# Mutating an antibody Fv against a Cupriavidus carboxypeptidase regulatory-like domain

The target was the carboxypeptidase regulatory-like domain-containing protein from Cupriavidus, possibly a single domain of it.

Target sequence: MQSMLAIAARFNVRLTMVDARRGKPLGGATVVVASQEGRPMLHMTASGPLFYMRLKPGTYRLAVGYQGRDQMRDVVVAREPLELTFRLPVNTLEDDWLLCATPCPRR

Starting Fv, with heavy (H:) and light (L:) chains each numbered sequentially: VH: QVQLQESGPGLVEPSGTLSLTCAVSGGSISSGALWTWVRQTPGTGLEWIGEINSSGSTKYNPSLKSRVTISVDKSKNQFSLKLSSVIAADTAAYYCARTEKKSNTIKYWGQGTLVTVSS VL: DIQMTQSPSSLSASVGDRVSITCRASQNIFFFVNWYQQKPGKAPKLLINANNKRASGVPSRVSGSGSGTDFTLTISSLQSEDFATYYCQQYLSAPFTFGQGTKVEIK

Modelled complex:
Amino acid sequence: MQSMLAIAARFNVRLTMVDARRGKPLGGATVVVASQEGRPMLHMTASGPLFYMRLKPGTYRLAVGYQGRDQMRDVVVAREPLELTFRLPVNTLEDDWLLCATPCPRR
Amino acid sequence: QVQLQESGPGLVEPSGTLSLTCAVSGGSISSGALWTWVRQTPGTGLEWIGEINSSGSTKYNPSLKSRVTISVDKSKNQFSLKLSSVIAADTAAYYCARTEKKSNTIKYWGQGTLVTVSS
Amino acid sequence: DIQMTQSPSSLSASVGDRVSITCRASQNIFFFVNWYQQKPGKAPKLLINANNKRASGVPSRVSGSGSGTDFTLTISSLQSEDFATYYCQQYLSAPFTFGQGTKVEIK
């Protein structure tokens, strides 16, 4: 079974998505890549906090979308691996669930 | 520089077929561009119809897909639009255009040709 | 299909005015929006690609901003050649839909 380190070595762009407040790992973020000229190249949802991809050397625009908010970065992919962390604002369910008319569902 | 010119009948009977040709000059239709049709009506504004690449691969607006065919003729440096079973709502100015694949921008436009659907 | 809703449908302004035109997408399109200008009897002309990249020959007074679902075209000091109709277009996914247009008229 390949370790995360062995998987990471196969990809030269490595994204990590975390909660902006406490740095907790987040899944479900949407990852978008565009070429330097703005052409869409990739549009996928990351199931977990890690998203790894291989891109040819060049300049790209990355976006990560979560709960209706986007963060964008222009990045240069070169020979060395690129590691990026996205700190995503999270709507806490604690504020919302105090408004439930019945006990909120567990799950 | 690339220039595009629409040609074809300006009047089409209901249920007939709208047929337009776009002549490309100042560049090759075999380039990596996307050859595009857009129409414009007073009621709905600009509407993307579809595109074709030099290999013949197409994308169509789903609202028109059952009635639309876009094709390319490399020997004449032209591409074309056919829209079958036309109705009054198909009355529009029709533009041929070149979409730059690197940026997905419609950069070069023809001057447009009005096509009227009436009996 | 992704719907693009522009506002206002028309506006009146004087030379030197700052004008803003908004475009709202029915779903997240990140930054995949183009802006076009059209004068009567002419084909549309590309102004802005990928939300904020000016096309060649477009003056710096014309700019695009926004992300996600809300986008704005701003002309910071309106000139006589800027009286026209403006269209946004999303290009995240086909069909590449346009807004209904905003006509900028002389007051």

All structures and outcomes described here were predicted by a structural model and, though plausible, have not been verified by experiment.

## Candidate 1: H:K101E

H:K101E, in CDR-H3, left the modelled interface essentially unchanged and was not kept. Both lysine and glutamate only grazed target R39. Reversing a charge near an arginine can turn repulsion into attraction, but this contact was probably too marginal to matter.

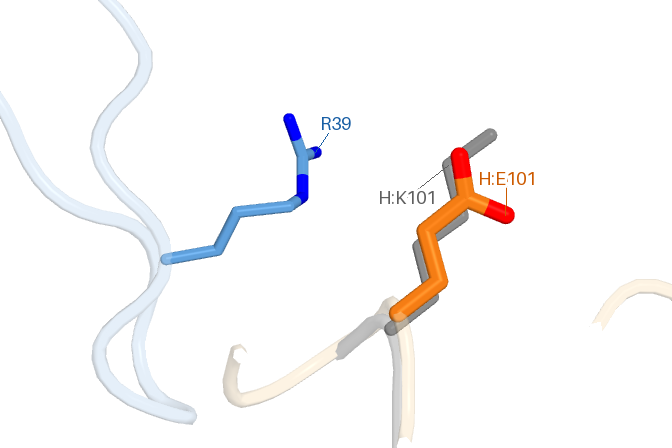
H:K101E beside target R39, with the old side chain in gray, the new one in orange and the target residue in blue. Only one of the repeated predictions is pictured each time, with dashes for its possible hydrogen bonds; a bond that most other predictions lack is treated as absent in the text.

## Candidate 2: L:F96W

With L:F96W in CDR-L3, the modelled interface held steady, and the parent was retained. Neither aromatic ring made a lasting contact with the target. Hydrogen bonds appeared elsewhere, from L:N49 to the backbone of target E37 and from L:N52 to target R61, but brought no net benefit.

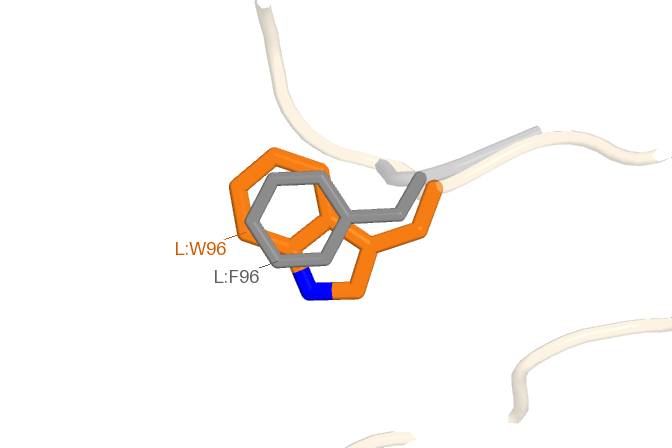
L:F96W, with no target residue near enough to draw.

## Candidate 3: L:N28K and L:F31M

The CDR-L1 pair L:N28K and L:F31M made the modelled interface deteriorate and was discarded. L:K28 replaced a hydrogen bond to target D70 with packing and a salt bridge. L:M31 lay against target A34, R61 and M72, as the phenylalanine had, while L:Y91 lost its packing against target G38. A flexible methionine may have covered these strands less well than a flat ring, although neither mutation was tested alone.

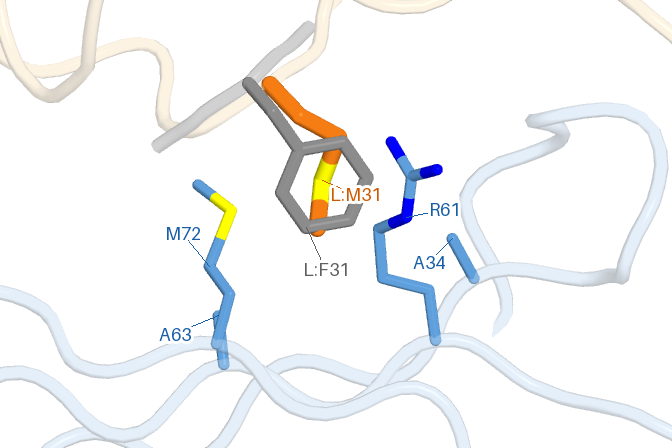
L:F31M with target A34, R61, A63 and M72.

## Candidate 4: L:F30A and L:F32Y

The modelled interface deteriorated sharply with L:F30A and L:F32Y, so the parent stood. In the parent's CDR-L1, L:F30 rested on target T30, V32, H43 and D70, and L:F32 on target V32, A34 and P40. The mutant could not be placed reliably, leaving no new contacts to read. Either removing one ring or adding a hydroxyl to the other could have disrupted this largely nonpolar packing.

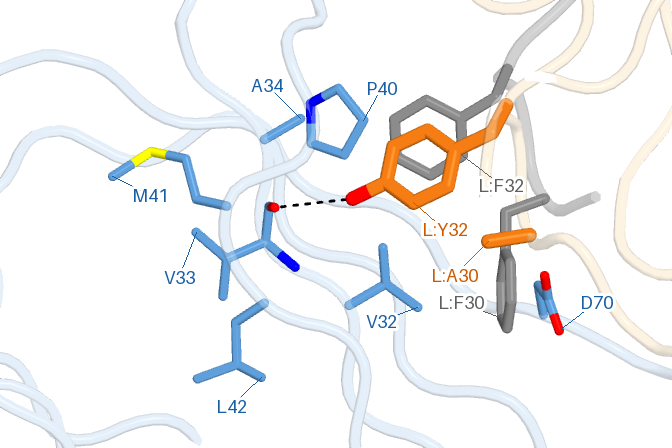
L:F32Y and L:F30A with target V32, V33, A34, P40, M41, L42 and D70.

## Candidate 5: H:G32D

H:G32D made no appreciable difference to the modelled interface and was dropped. This CDR-H1 position had no stable contact with the target as either glycine or aspartate, so the added charge apparently found no partner.

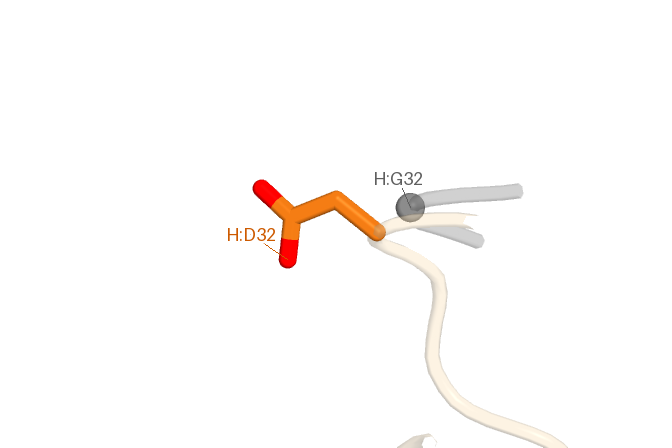
H:G32D, with no target residue within drawing range.

## Candidate 6: L:N52D

L:N52D, in CDR-L2, improved the modelled interface, and this candidate became the parent. The asparagine had only brushed target R61, whereas the aspartate formed a salt bridge with it. The two side chains are nearly the same size, so the gain most likely came from placing a negative charge within reach of the arginine.

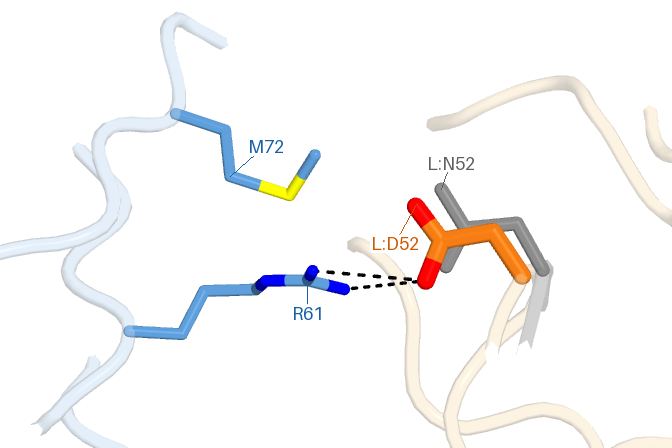
L:N52D with target R61 and M72.

## Candidate 7: L:F30I and L:D52V

Combining L:F30I with L:D52V caused a large deterioration of the modelled interface, and neither was kept. No dependable binding arrangement emerged. Valine could not maintain the salt bridge to target R61, and branched isoleucine was probably a poor substitute for the ring on target T30, V32, H43 and D70. The two costs could not be separated.

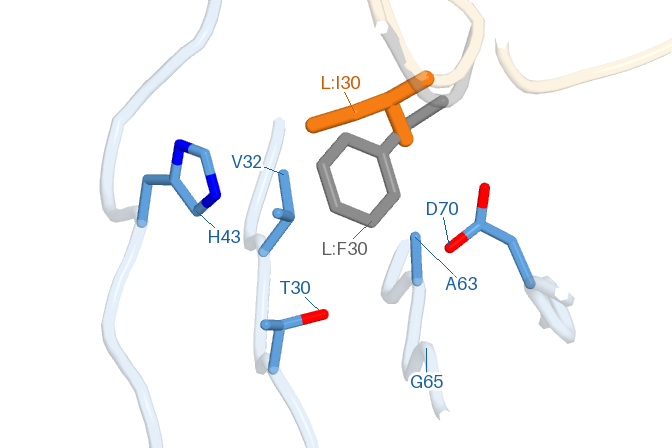
L:F30I with target T30, V32, H43, A63, G65 and D70.

## Candidate 8: L:F30S and L:F31D

With L:F30S and L:F31D, the modelled interface deteriorated severely, leaving the parent in place. The Fv's position on the target became uncertain. Besides removing the L:F30 ring, the pair removed that of L:F31, which had covered target A34, R61, A63 and M72. Aspartate might in principle pair with target R61, but small polar side chains presumably could not replace so much hydrophobic surface.

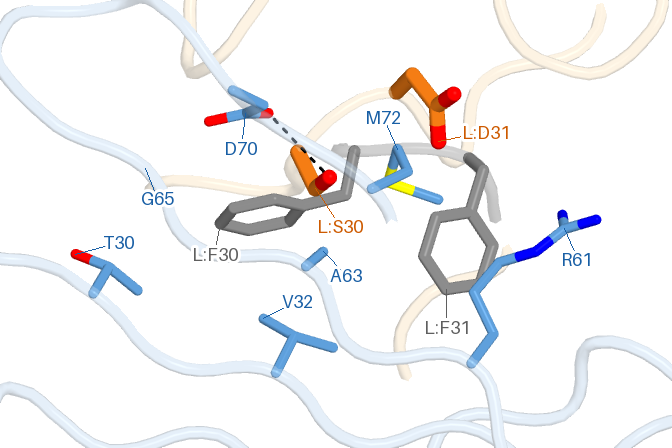
L:F30S and L:F31D with target T30, V32, R61, A63, G65, D70 and M72.

## Candidate 9: L:F30L

L:F30L on its own made the modelled interface deteriorate greatly and was rejected. The phenylalanine's seat on target T30, V32, H43 and D70 gave way to a complex with no reliable geometry. Since leucine is also hydrophobic, this suggested that the site depended on the size and flat shape of the aromatic ring.

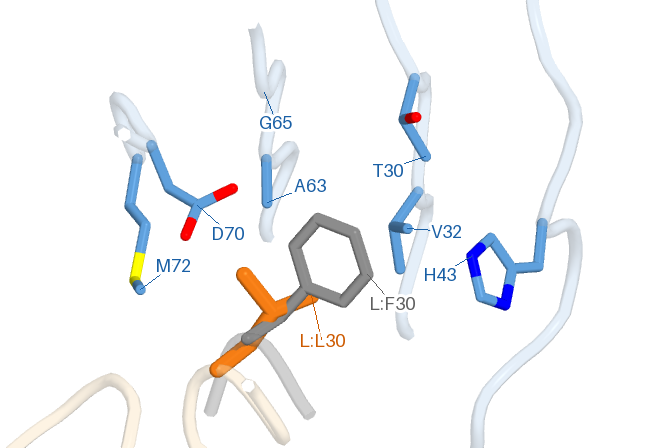
L:F30L with target T30, V32, H43, A63, G65, D70 and M72.

## Candidate 10: H:K101Y, L:N28S, L:F31E and L:F32W

Under H:K101Y, L:N28S, L:F31E and L:F32W, the modelled interface deteriorated, and the set was not carried forward. H:Y101 lay against target R39 and made a backbone hydrogen bond with it, while L:S28 preserved the hydrogen bond to target D70. L:E31 still touched target R61 and M72 and formed a salt bridge with the arginine, but gave up target A34 and A63. L:W32 kept the old ring's contacts, reached target A63 and M72, and hydrogen-bonded to the backbone of target G38.

The Fv also shifted. H:N104 gained a hydrogen bond to target R39, and L:F30 traded target H43 for A63. H:S103 left target E37, L:D52 lost its salt bridge, and H:K59 approached the like-charged target R39. These displacements may have outweighed the local gains, though no single mutation could be blamed.

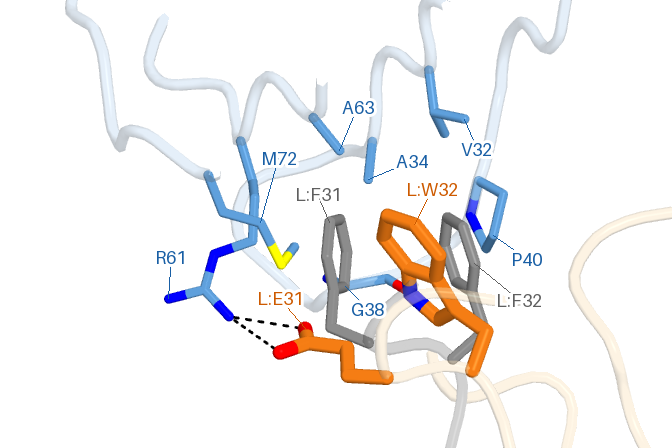
L:F32W and L:F31E with target V32, A34, G38, P40, R61, A63 and M72.

## Candidate 11: L:F30Q

L:F30Q produced a steep deterioration of the modelled interface and was set aside. Glutamine touched target V32 and A63 but lost the ring's contacts with target T30, H43 and D70. L:L92 also came away from target H43. As with leucine, a smaller, nonaromatic side chain seemed unable to span these strands.

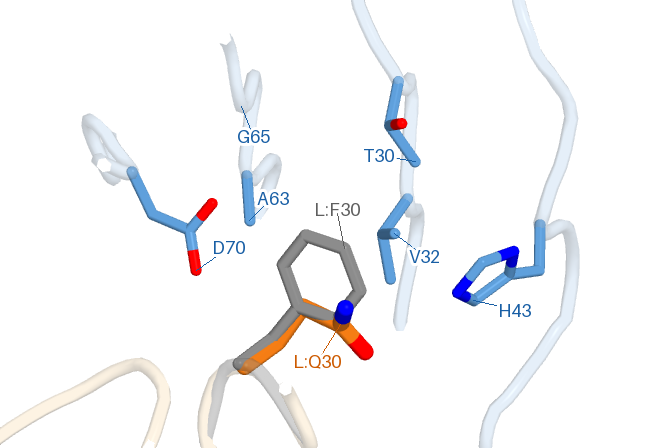
L:F30Q with target T30, V32, H43, A63, G65 and D70.

## Candidate 12: H:N104Q

The modelled interface stayed about level with H:N104Q in CDR-H3, so the parent remained. The longer glutamine reached target P40, where asparagine had made no consistent contact, while L:F30 lost touch with target H43. The gain and loss may have cancelled, or both may have been minor.

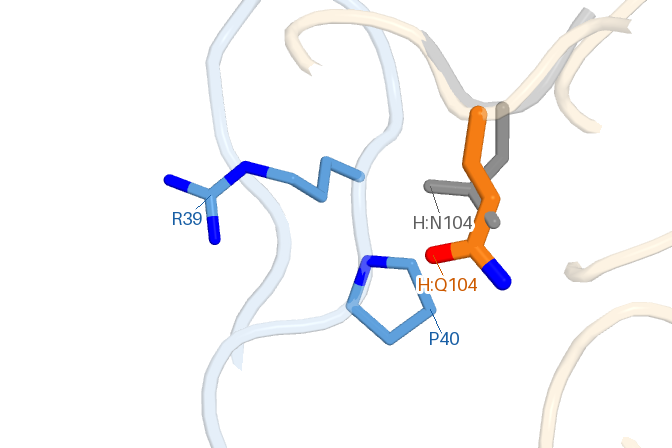
H:N104Q with target R39 and P40.

## Candidate 13: L:A50L and L:F96W

Together, L:A50L and L:F96W improved the modelled interface, and both entered the parent. In CDR-L2, L:L50 retained alanine's backbone hydrogen bond to target R61 and added packing against target A34, G38 and R61. L:W96 still had no persistent target contact. Elsewhere, H:K102 gained a backbone-to-backbone hydrogen bond with target R39, and L:F31 extended onto target V32 and L62.

L:F96W had been neutral in candidate 2, so the leucine, filling space that alanine left open, was the likelier cause. It was not tested alone, however, and a joint effect remained possible.

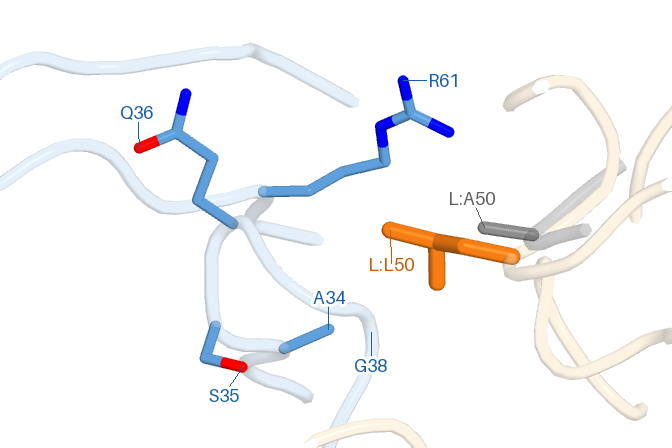
L:A50L with target A34, S35, Q36, G38 and R61.

## Candidate 14: H:L34F, H:K101E, H:N104W and L:N28L

With H:L34F, H:K101E, H:N104W and L:N28L, the modelled interface improved, and all were carried forward. L:L28 exchanged the hydrogen bond to target D70 for packing along target R69 and D70. H:W104 offered a broad ring to target P40, which the asparagine also touched in this parent. H:F34 in CDR-H1, like the leucine before it, made no stable contact, and H:E101 stayed at the fringe of target R39.

L:F30 additionally reached target A63 and G65, whereas packing was lost between L:L50 and target A34, L:S67 and target M72, and L:Y91 and target G38. Better nonpolar coverage by L:L28 and H:W104 was a plausible explanation, but neither was isolated.

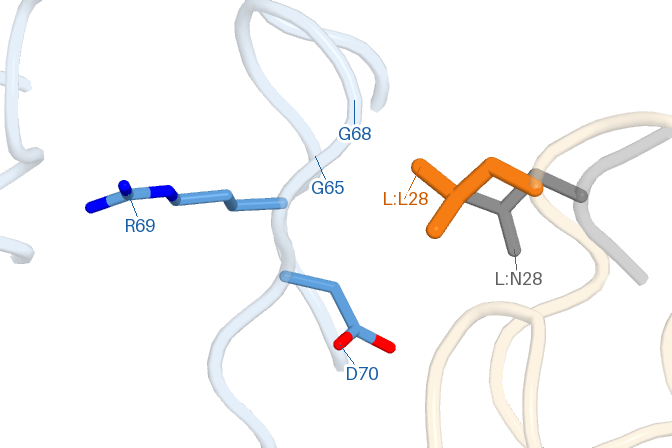
L:N28L with target G65, G68, R69 and D70.

## Candidate 15: H:F34L, H:K102P, H:W104N and L:L50A

Adding H:K102P to the reversions H:F34L, H:W104N and L:L50A made the modelled interface deteriorate, and the parent was kept. H:P102 made a backbone hydrogen bond to target S35 and touched target E37, but lost the backbone pairing with target R39. H:N104 fell away from target P40, L:A50 kept only its backbone hydrogen bond to target R61, and H:L34 remained without a lasting contact.

H:S103 and L:Y91 regained target E37 and G38, respectively, and L:G68 made a backbone hydrogen bond to target D70. However, L:L28 lost target R69, L:F30 lost target A63, and L:F31 lost target L62. Reduced packing and proline's constraint on CDR-H3 could each have contributed.

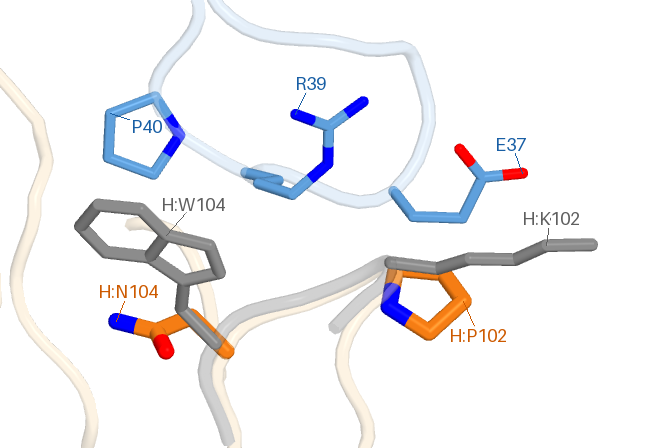
H:K102P and H:W104N with target E37, R39 and P40.

## The resulting design

Candidate 14 was the best overall, with a confidently modelled interface that had improved greatly over the start. It carried H:L34F, H:K101E, H:N104W, L:N28L, L:A50L, L:N52D and L:F96W.

Final Fv: VH: QVQLQESGPGLVEPSGTLSLTCAVSGGSISSGAFWTWVRQTPGTGLEWIGEINSSGSTKYNPSLKSRVTISVDKSKNQFSLKLSSVIAADTAAYYCARTEEKSWTIKYWGQGTLVTVSS VL: DIQMTQSPSSLSASVGDRVSITCRASQLIFFFVNWYQQKPGKAPKLLINLNDKRASGVPSRVSGSGSGTDFTLTISSLQSEDFATYYCQQYLSAPWTFGQGTKVEIK

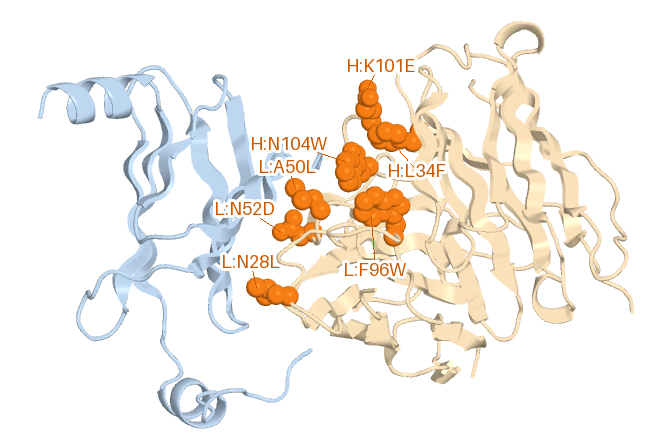
The whole final complex, with the target in pale blue, the binder in pale orange and the side chains that differ from the start as orange spheres.

## What this target wants from a binder

The predictions favored an aromatic CDR-L1 lying across the target's strands: L:F30 on target T30, V32, A63, G65 and D70, L:F31 around target A34, R61 and M72, and L:F32 on target V32, A34 and P40. Beside it, they favored a short acidic residue, L:D52, paired with target R61. Larger hydrophobic side chains were supported only in combinations: L:L50 on target G38 and R61, L:L28 on target R69 and D70, and H:W104 on target P40. Hydrogen bonds from L:N49, L:Y91 and H:K102 held the backbone of the target's E37–R39 loop, and L:L92 covered target H43.

The predictions argued most strongly against replacing L:F30, where even leucine was very costly. Replacements of L:F31 or L:F32 appeared only in unfavorable combinations, which made them suspect as well. Charges added without a close partner brought nothing on their own, and new salt bridges did not pay off in candidates that also gave up the L:F31 ring.